A nanobody against chorismate mutase

The surface we are looking at belongs to chorismate mutase from Thermoleophilia bacterium, where a nanobody covers a patch of loops, a piece of strand and a short helix. Nothing here has been tested at the bench: structures and binding outcomes alike are computed.

Here is the target: MSSGQGIKCRGVRGATVASANTSEAIRAAVTELVQALVEANGIDSDDVASAFFTTTPDLDAAFPAEGVRHMGWEYVPLLGAVELAKPGSLTSVIRVLLHWNTELGPREIQHKYLRGTDVLRTPGPGDTPQ

And here is the starting nanobody: QVKLQESGGGLVQPGGSLRLSCASSVPVSSLFVMGWYRQAPGKQRELVAGILNDGSTRYADSVKGRFTISRDDAKNTVFLQMNSLTTEDTAVYYCNALEQLPKGAEEYWGQGTQVTVSS

Modelled complex:
Amino acid sequence: MSSGQGIKCRGVRGATVASANTSEAIRAAVTELVQALVEANGIDSDDVASAFFTTTPDLDAAFPAEGVRHMGWEYVPLLGAVELAKPGSLTSVIRVLLHWNTELGPREIQHKYLRGTDVLRTPGPGDTPQ
Amino acid sequence: QVKLQESGGGLVQPGGSLRLSCASSVPVSSLFVMGWYRQAPGKQRELVAGILNDGSTRYADSVKGRFTISRDDAKNTVFLQMNSLTTEDTAVYYCNALEQLPKGAEEYWGQGTQVTVSS
């Protein structure tokens, strides 16, 4: 089915890794990731209802939201959290979930997984497992 | 510094097979994930297949059932077996690895190997 008419809130996902646990590396990784999402989807920050950032526990040198402060996102509600430390999982990971008001359907959303994190992508509805 | 070297590319007819190899300068068990990306002329680089250090695998929808990623820890090598090739598979194939270090994570790329499927 093609996307429906009208504006709906869509989830836009992304992930990347930080090269180091420093405020500079964390902010740079977040800026790069969010810019990739903005460019791929044509996102206007006025249409972003909220942005949630998570990090693995080893990334504690900065709040991830600091990476979007100078991108014109001053009115976007932002939340950061630490994700569960499942043993054996990749560390140094930053994830984002945007809630974006758009006319695009869920299959038209471009999720971005940078710096080798593509393998961390959770299959969405309709994806073939494995 | 991790060095990745691809081999096994070449010219093949539609319906044919190729096996790509990616040799790593460090134990592949020390790399969180290794994988293959490809870039066709005029297109963006895309993930083809990945294998995590726990042995689990991921595939792009366009290659599922035709391509198989595997690794040989003793040879420090990851393989991509490509079967039932079509002209749409023509691209430069790049090996990729994500290394996890205490200080942070680092991504590495090989130089690429050309795969050409010609009718």
């Amino acid at each position: 089915m093609s996307s429906g008419q009208g504006i709906k809130c869509r989830g836009v996902r992304g992930a990347t890794v930080a090269s180091a646990n420093t405020s500079e590396a964390i902010r740079a990784a977040v800026t790069e990731l969010v810019q990739a999402l903005v460019e791929a989807n044509g996102i206007d920050s006025d249409d972003v209802a909220s942005a949630f950032f998570t990090t693995t526990p080893d990334l504690d040198a900065a709040f991830p939201a600091e990476g979007v402060r100078h991108m014109g996102w001053e009115y976007v509600p932002l939340l950061g959290a630490v994700e569960l430390a499942k043993p054996g999982s990749l560390t140094s990971v930053i994830r984002v979930l945007l809630h974006w008001n758009t006319e695009l359907g869920p299959r038209e959303i471009q999720h971005k997984y940078l710096r080798g994190t593509d393998v961390l992508r959770t299959p969405g509805p309709g994806d073939t497992p494995q | 510094q991790v060095k990745l070297q691809e081999s096994g590319g070449g010219l093949v007819q539609p319906g044919g097979s190729l096996r790509l190899s990616c040799a790593s300068s460090v134990p592949v068990s020390s790399l969180f994930v290794m994988g293959w990306y490809r870039q066709a002329p005029g297109k963006q680089r895309e993930l083809v297949a990945g294998i995590l250090n726990d042995g689990s695998t991921r595939y792009a929808d366009s290659v599922k059932g035709r391509f198989t990623i595997s690794r040989d820890d003793a040879k420090n090598t990851v393989f991509l077996q490509m079967n039932s090739l079509t002209t749409e598979d023509t691209a430069v194939y790049y090996c990729n690895a994500l290394e996890q270090l205490p200080k942070g994570a680092e991504e590495y790329w090989g130089q690429g190997t050309q795969v050409t499927v010609s009718s």

Numbering runs sequentially along each chain, with no antibody scheme. Each round mutates the working design, meaning our best binder so far.

1. We begin with phenylalanine 32 to proline and tyrosine 59 to leucine. Phe32, in CDR1, rests on the target's Ser89 and Leu90; Tyr59, in CDR2, has no steady partner. At first look, the pair seems neutral for predicted binding, and we keep neither. Pro32 touches only Leu90, while the Leu59 backbone hydrogen-bonds to the target's Arg121 and Asp127. A loss and a gain may be cancelling.

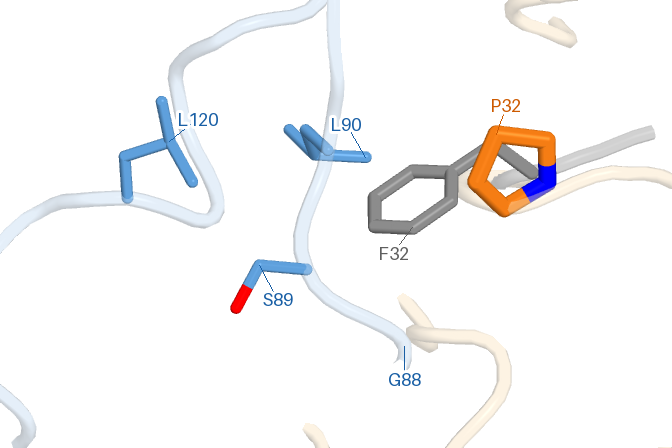
Phenylalanine 32 to proline near the target's Ser89 and Leu90, with the old side chain gray, the new one orange and target residues blue. Here and below, any dashes link polar atoms that lie close in one sampled model; the discussion ignores those that don't recur across predictions.

2. Next come threonine 57 to asparagine and glutamate 107 to serine. Thr57 has no regular contact; Glu107, in CDR3, lies against the target's Arg115 and hydrogen-bonds to the Gly116 backbone. This variant should bind far more tightly, and it becomes the working design. Ser107 still lies against Arg115 and now bonds to its backbone, while Asn57 finds no partner. A short hydroxyl side chain plausibly fits better here, though the mutations are not tested separately.

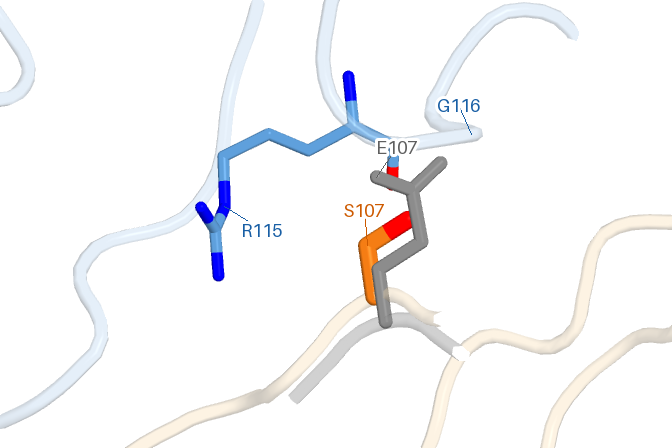
Glutamate 107 to serine beside the target's Arg115 and Gly116.

3. Now take phenylalanine 32 to methionine, at the target's Ser89 and Leu90, with leucine 52 to glutamate, where the CDR2 leucine meets the target's Val119. The complex is predicted to hold together less tightly, so we discard both. Met32 keeps only Leu90, and Glu52 hardly reaches Val119. A charge probably suits that hydrophobic neighbor poorly, but either mutation could be responsible.

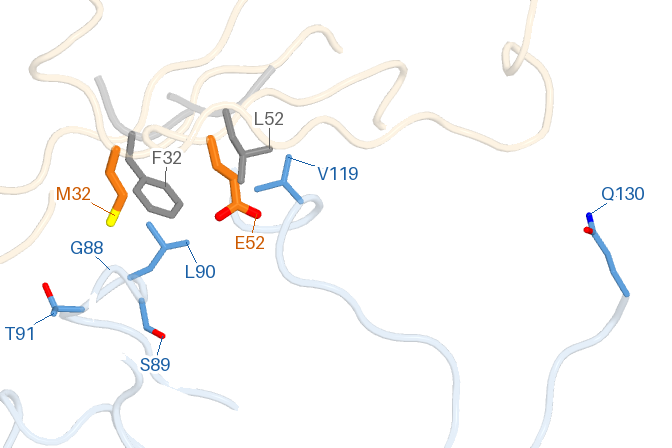
Phenylalanine 32 to methionine and leucine 52 to glutamate, with the target's Ser89, Leu90 and Val119.

4. Consider glycine 104 to serine, at a CDR3 position that just brushes the target's Ala18, Ser19, Ala20 and Ser92. Carrying it, the binder is expected to attach far less firmly, and we keep glycine. The variant has no reliable bound arrangement. The loop may need glycine's backbone freedom, or lack room for a side chain.

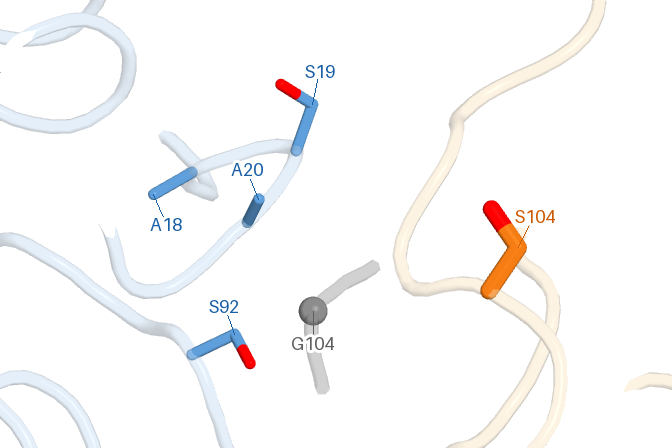
Glycine 104 to serine, overlaid on the earlier pose, near the target's Ala18, Ser19, Ala20 and Ser92.

5. Here we have arginine 58 to leucine, leucine 98 to tyrosine and serine 107 to isoleucine. Arg58, in CDR2, hydrogen-bonds to the target's Val119 backbone; Leu98, in CDR3, sits on its Val17 and Leu90; Ser107 holds its Arg115. Predicted affinity falls far below the working design's, and none is kept. No convincing complex emerges. Two polar side chains go and a bulky ring arrives, so we cannot single out a cause.

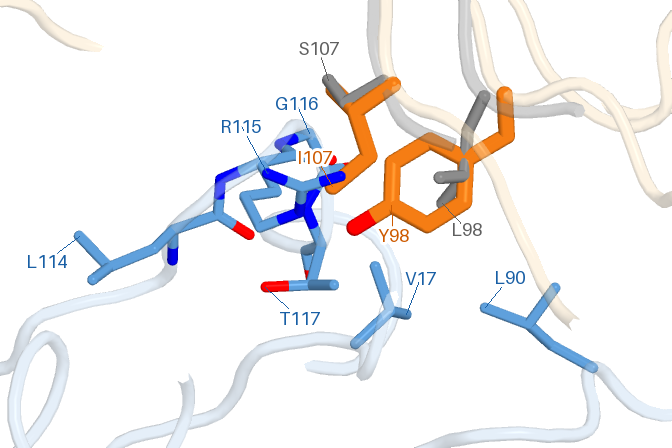
Leucine 98 to tyrosine and serine 107 to isoleucine, overlaid on the earlier pose, with the target's Val17, Leu90 and Arg115.

6. We try arginine 58 to serine alone, again at the bond to the target's Val119 backbone. It greatly weakens modelled binding, so arginine stays. The variant's placement on the target is uncertain. Presumably this position needs arginine's long reach and hydrogen-bond donors.

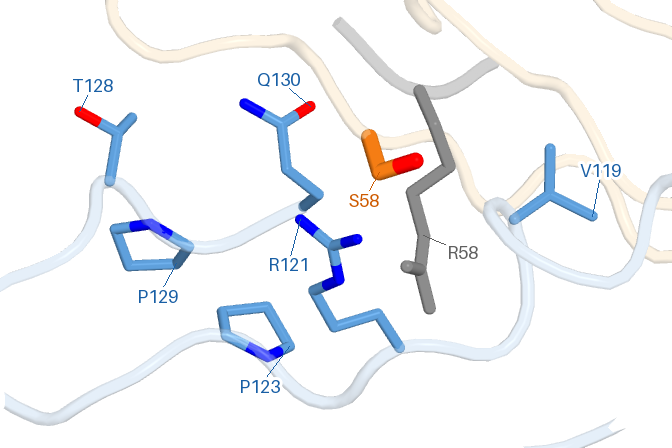
Arginine 58 to serine, with the target's Val119, Arg121 and Pro123.

7. Phenylalanine 32 to isoleucine comes with leucine 98 to valine. Both old residues touch the target's Leu90, with Phe32 also on Ser89 and Leu98 on Val17. Our first reading is that the pair badly hurts predicted binding, and we drop it. There is no trustworthy pose to inspect. Two smaller, beta-branched side chains may leave the hydrophobic patch poorly covered.

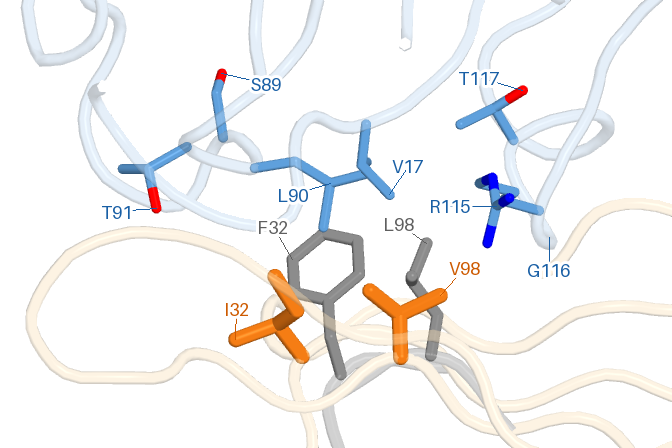
Phenylalanine 32 to isoleucine and leucine 98 to valine around the target's Val17, Ser89 and Leu90.

8. What about phenylalanine 32 to leucine by itself, against the target's Ser89 and Leu90? This variant should bind much less tightly, and Phe32 remains. The binder shifts, Leu32 touches only Leu90, and the binder's Gln100 loses its packing on Leu90 and its bond to the target's Thr91 backbone. Pro32 also gave up Ser89, in a pair with no net cost, so the shift looks like the better explanation.

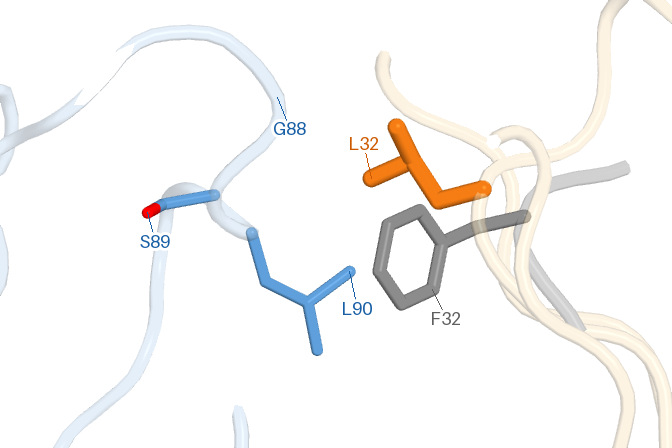
Phenylalanine 32 to leucine beside the target's Gly88, Ser89 and Leu90.

9. We pair arginine 58 to asparagine with alanine 105 to leucine. Arg58 bonds to the target's Val119; Ala105, in CDR3, touches its Val17 and pairs backbones with its Ala18. The complex is computed to be far weaker, and we keep neither mutation. No dependable pose appears. Given round 6, losing arginine could be enough, which leaves Leu105 unjudged.

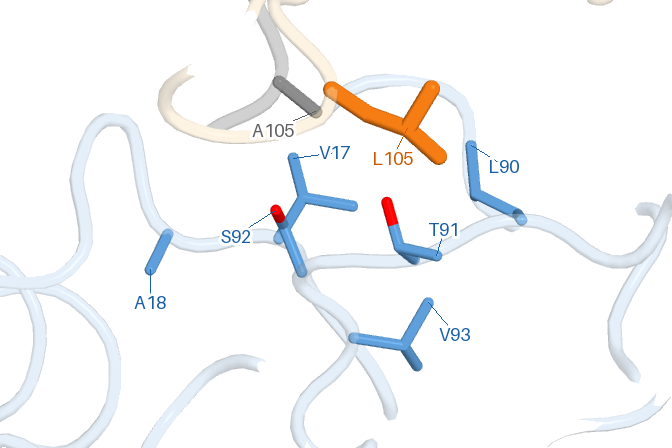
Alanine 105 to leucine, overlaid on the earlier pose, near the target's Val17, Ala18 and Leu90.

10. Leucine 98 to arginine changes a side chain resting on the target's Val17 and Leu90. With it, the binder is predicted to attach much less firmly, so leucine stays. The model finds no settled complex. Burying a charge against hydrophobic residues, near the target's positive Arg115, is probably costly.

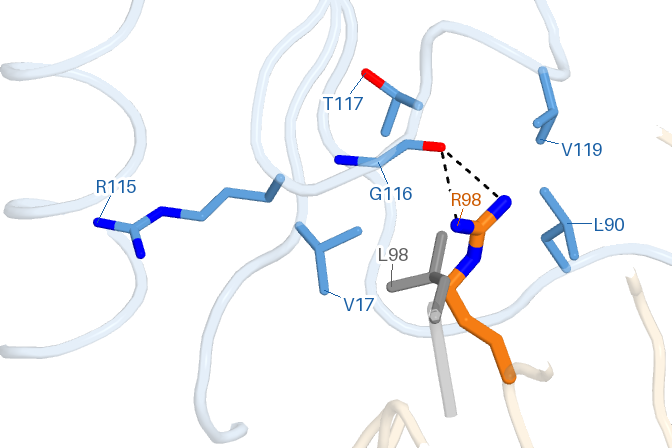
Leucine 98 to arginine among the target's Val17, Leu90 and Arg115.

11. Now we combine phenylalanine 32 to tyrosine, valine 33 to phenylalanine and glycine 104 to alanine. The old residues respectively meet the target's Ser89 and Leu90, touch its Val119, and graze its Ala18 loop. Expected affinity is greatly diminished, and we discard the set. We get no credible pose. All three add bulk, and round 4 makes losing glycine a suspect.

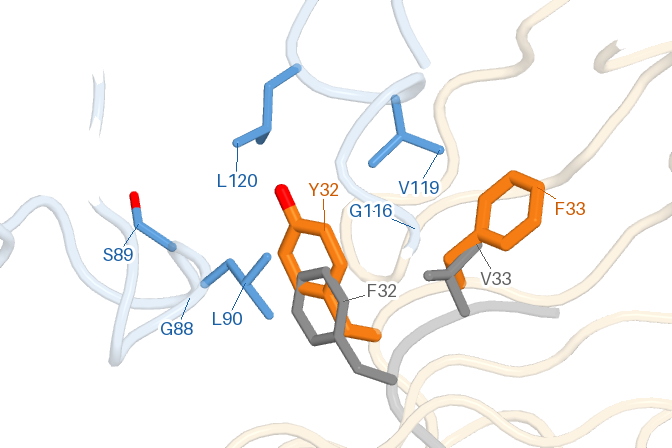
Phenylalanine 32 to tyrosine and valine 33 to phenylalanine, with the target's Ser89, Leu90 and Val119.

12. Alanine 105 to valine alters the residue that touches the target's Val17 and pairs with its Ala18 backbone. It strengthens predicted binding and enters the working design. Val105 keeps both contacts and adds the target's Leu90 and Ser92, while the binder's Leu98 lets go of Val17. The two extra methyl groups apparently fill space that alanine leaves open.

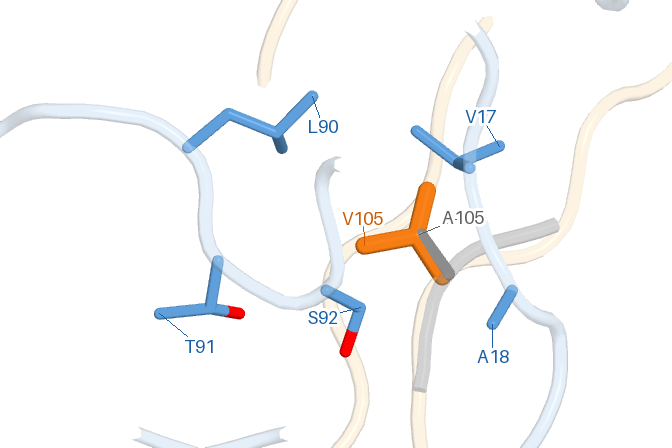
Alanine 105 to valine among the target's Val17, Ala18, Leu90 and Ser92.

13. We turn to valine 33 to alanine, methionine 34 to valine and asparagine 57 to threonine. Only Val33 has a steady partner, the target's Val119. At a glance, the trio seems to help modelled binding, and all three go forward. Ala33 scarcely touches Val119 and Val34 has no regular contact, but Thr57 hydrogen-bonds through backbone and side chain to Thr128 in the target's tail. Our starting design had Thr57 without those bonds, so the other changes may help position it.

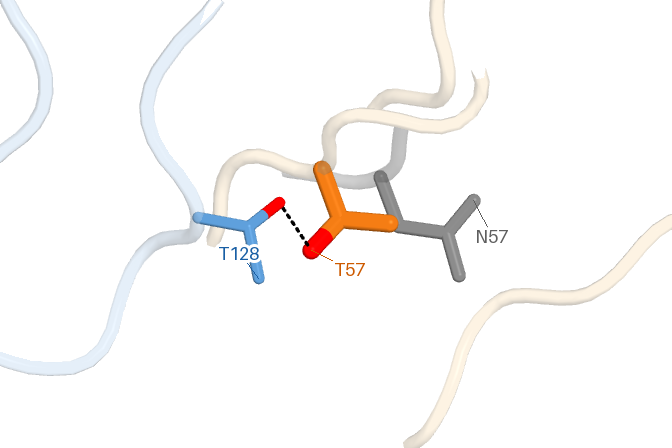
Asparagine 57 to threonine beside the target's Thr128.

14. Take glutamine 100 to serine. This CDR3 glutamine lies across the target's Leu90 and Thr91 and bonds to the Thr91 backbone. The variant should bind far less tightly than the working design, so we keep glutamine. Ser100 makes only glancing contact with either residue. It can hydrogen-bond, but is likely too short to do so here.

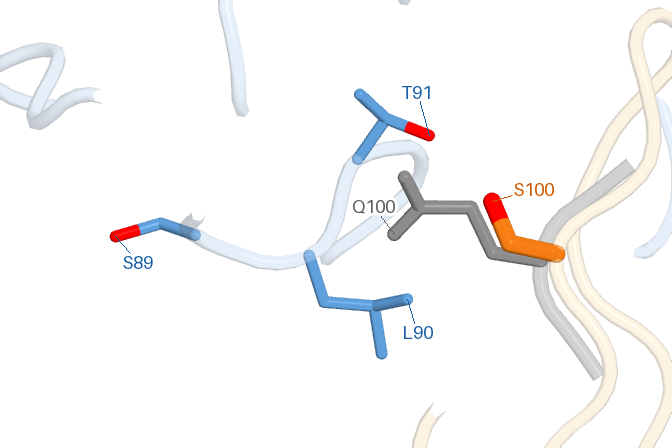
Glutamine 100 to serine near the target's Leu90 and Thr91.

15. We combine phenylalanine 32 to tyrosine, valine 105 to alanine and serine 107 to aspartate. Phe32 covers the target's Ser89 and Leu90, Val105 its Val17, Leu90 and Ser92, and Ser107 its Arg115. The complex is predicted to be weaker, and none is kept. Tyr32 trades Ser89 for the target's Leu120 and Gln130, Ala105 loses Leu90 and Ser92, and Asp107 swaps the backbone bond for a salt bridge to Arg115. Undoing round 12 may account for the decline; the new charge pair does not rescue the set.

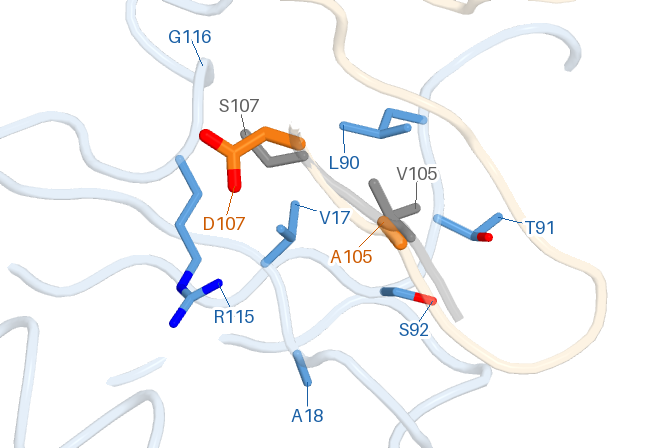
Valine 105 to alanine and serine 107 to aspartate, with the target's Val17, Leu90, Ser92 and Arg115.

16. Serine 107 to asparagine changes the residue that leans on the target's Arg115 and bonds to its backbone. Carrying it, the binder is expected to hold on far less firmly, and serine stays. Asn107 keeps both contacts, so they do not explain the result. Elsewhere, the binder's Tyr37, Leu52 and Thr57 lose contacts with the target's Gly116, Gln130 and Thr128, respectively. Perhaps the larger side chain nudges the whole interface.

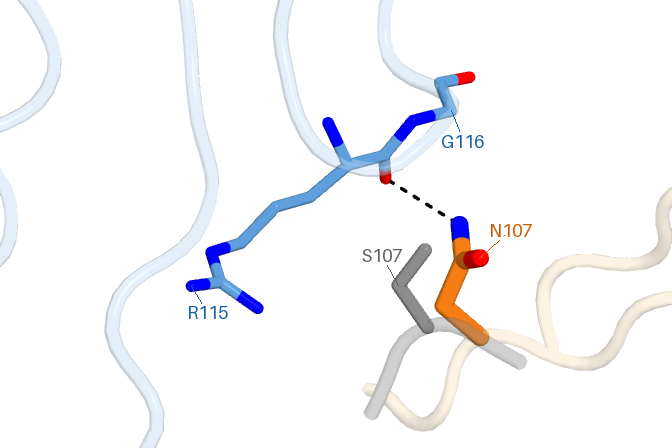
Serine 107 to asparagine beside the target's Arg115 and Gly116.

Our best design overall comes from round 13, with a confidently modelled interface and far better predicted binding than the start. It carries valine 33 to alanine, methionine 34 to valine, alanine 105 to valine and glutamate 107 to serine.

Its sequence is: QVKLQESGGGLVQPGGSLRLSCASSVPVSSLFAVGWYRQAPGKQRELVAGILNDGSTRYADSVKGRFTISRDDAKNTVFLQMNSLTTEDTAVYYCNALEQLPKGVESYWGQGTQVTVSS

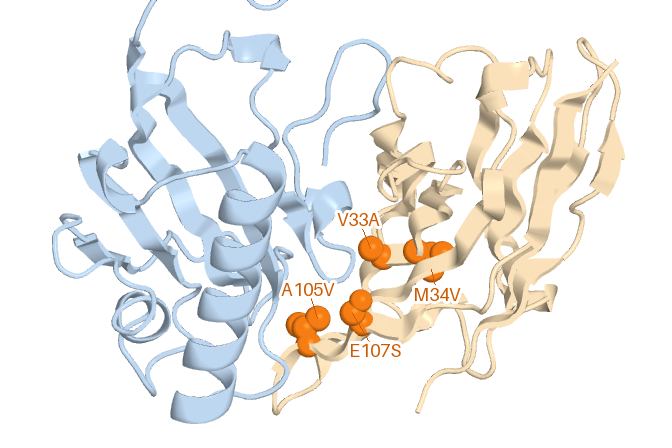
The whole final complex, target pale blue and binder pale orange, with side chains that differ from the start as orange spheres.

So what does this target want? Around its Val17 and Leu90, the predictions favor a fitted hydrophobic cover from the binder's Phe32 and Val105, with Leu98 alongside on the target's Gly116. They favor Gln100, long enough to reach the target's Thr91 backbone, glycine at binder position 104, and a small serine at 107 against the target's Arg115.

Along the target's helix, the modelled binder places Tyr37 on Asp118 and Leu47 and Leu52 on Val119. Its Thr57 and long Arg58 hydrogen-bond to the target's tail, and its Lys64 forms a salt bridge with Asp127 there.

The predictions argue against shortening the binder's Arg58 or Gln100, putting leucine at 32 or a positive charge at 98, and enlarging 104 or 107.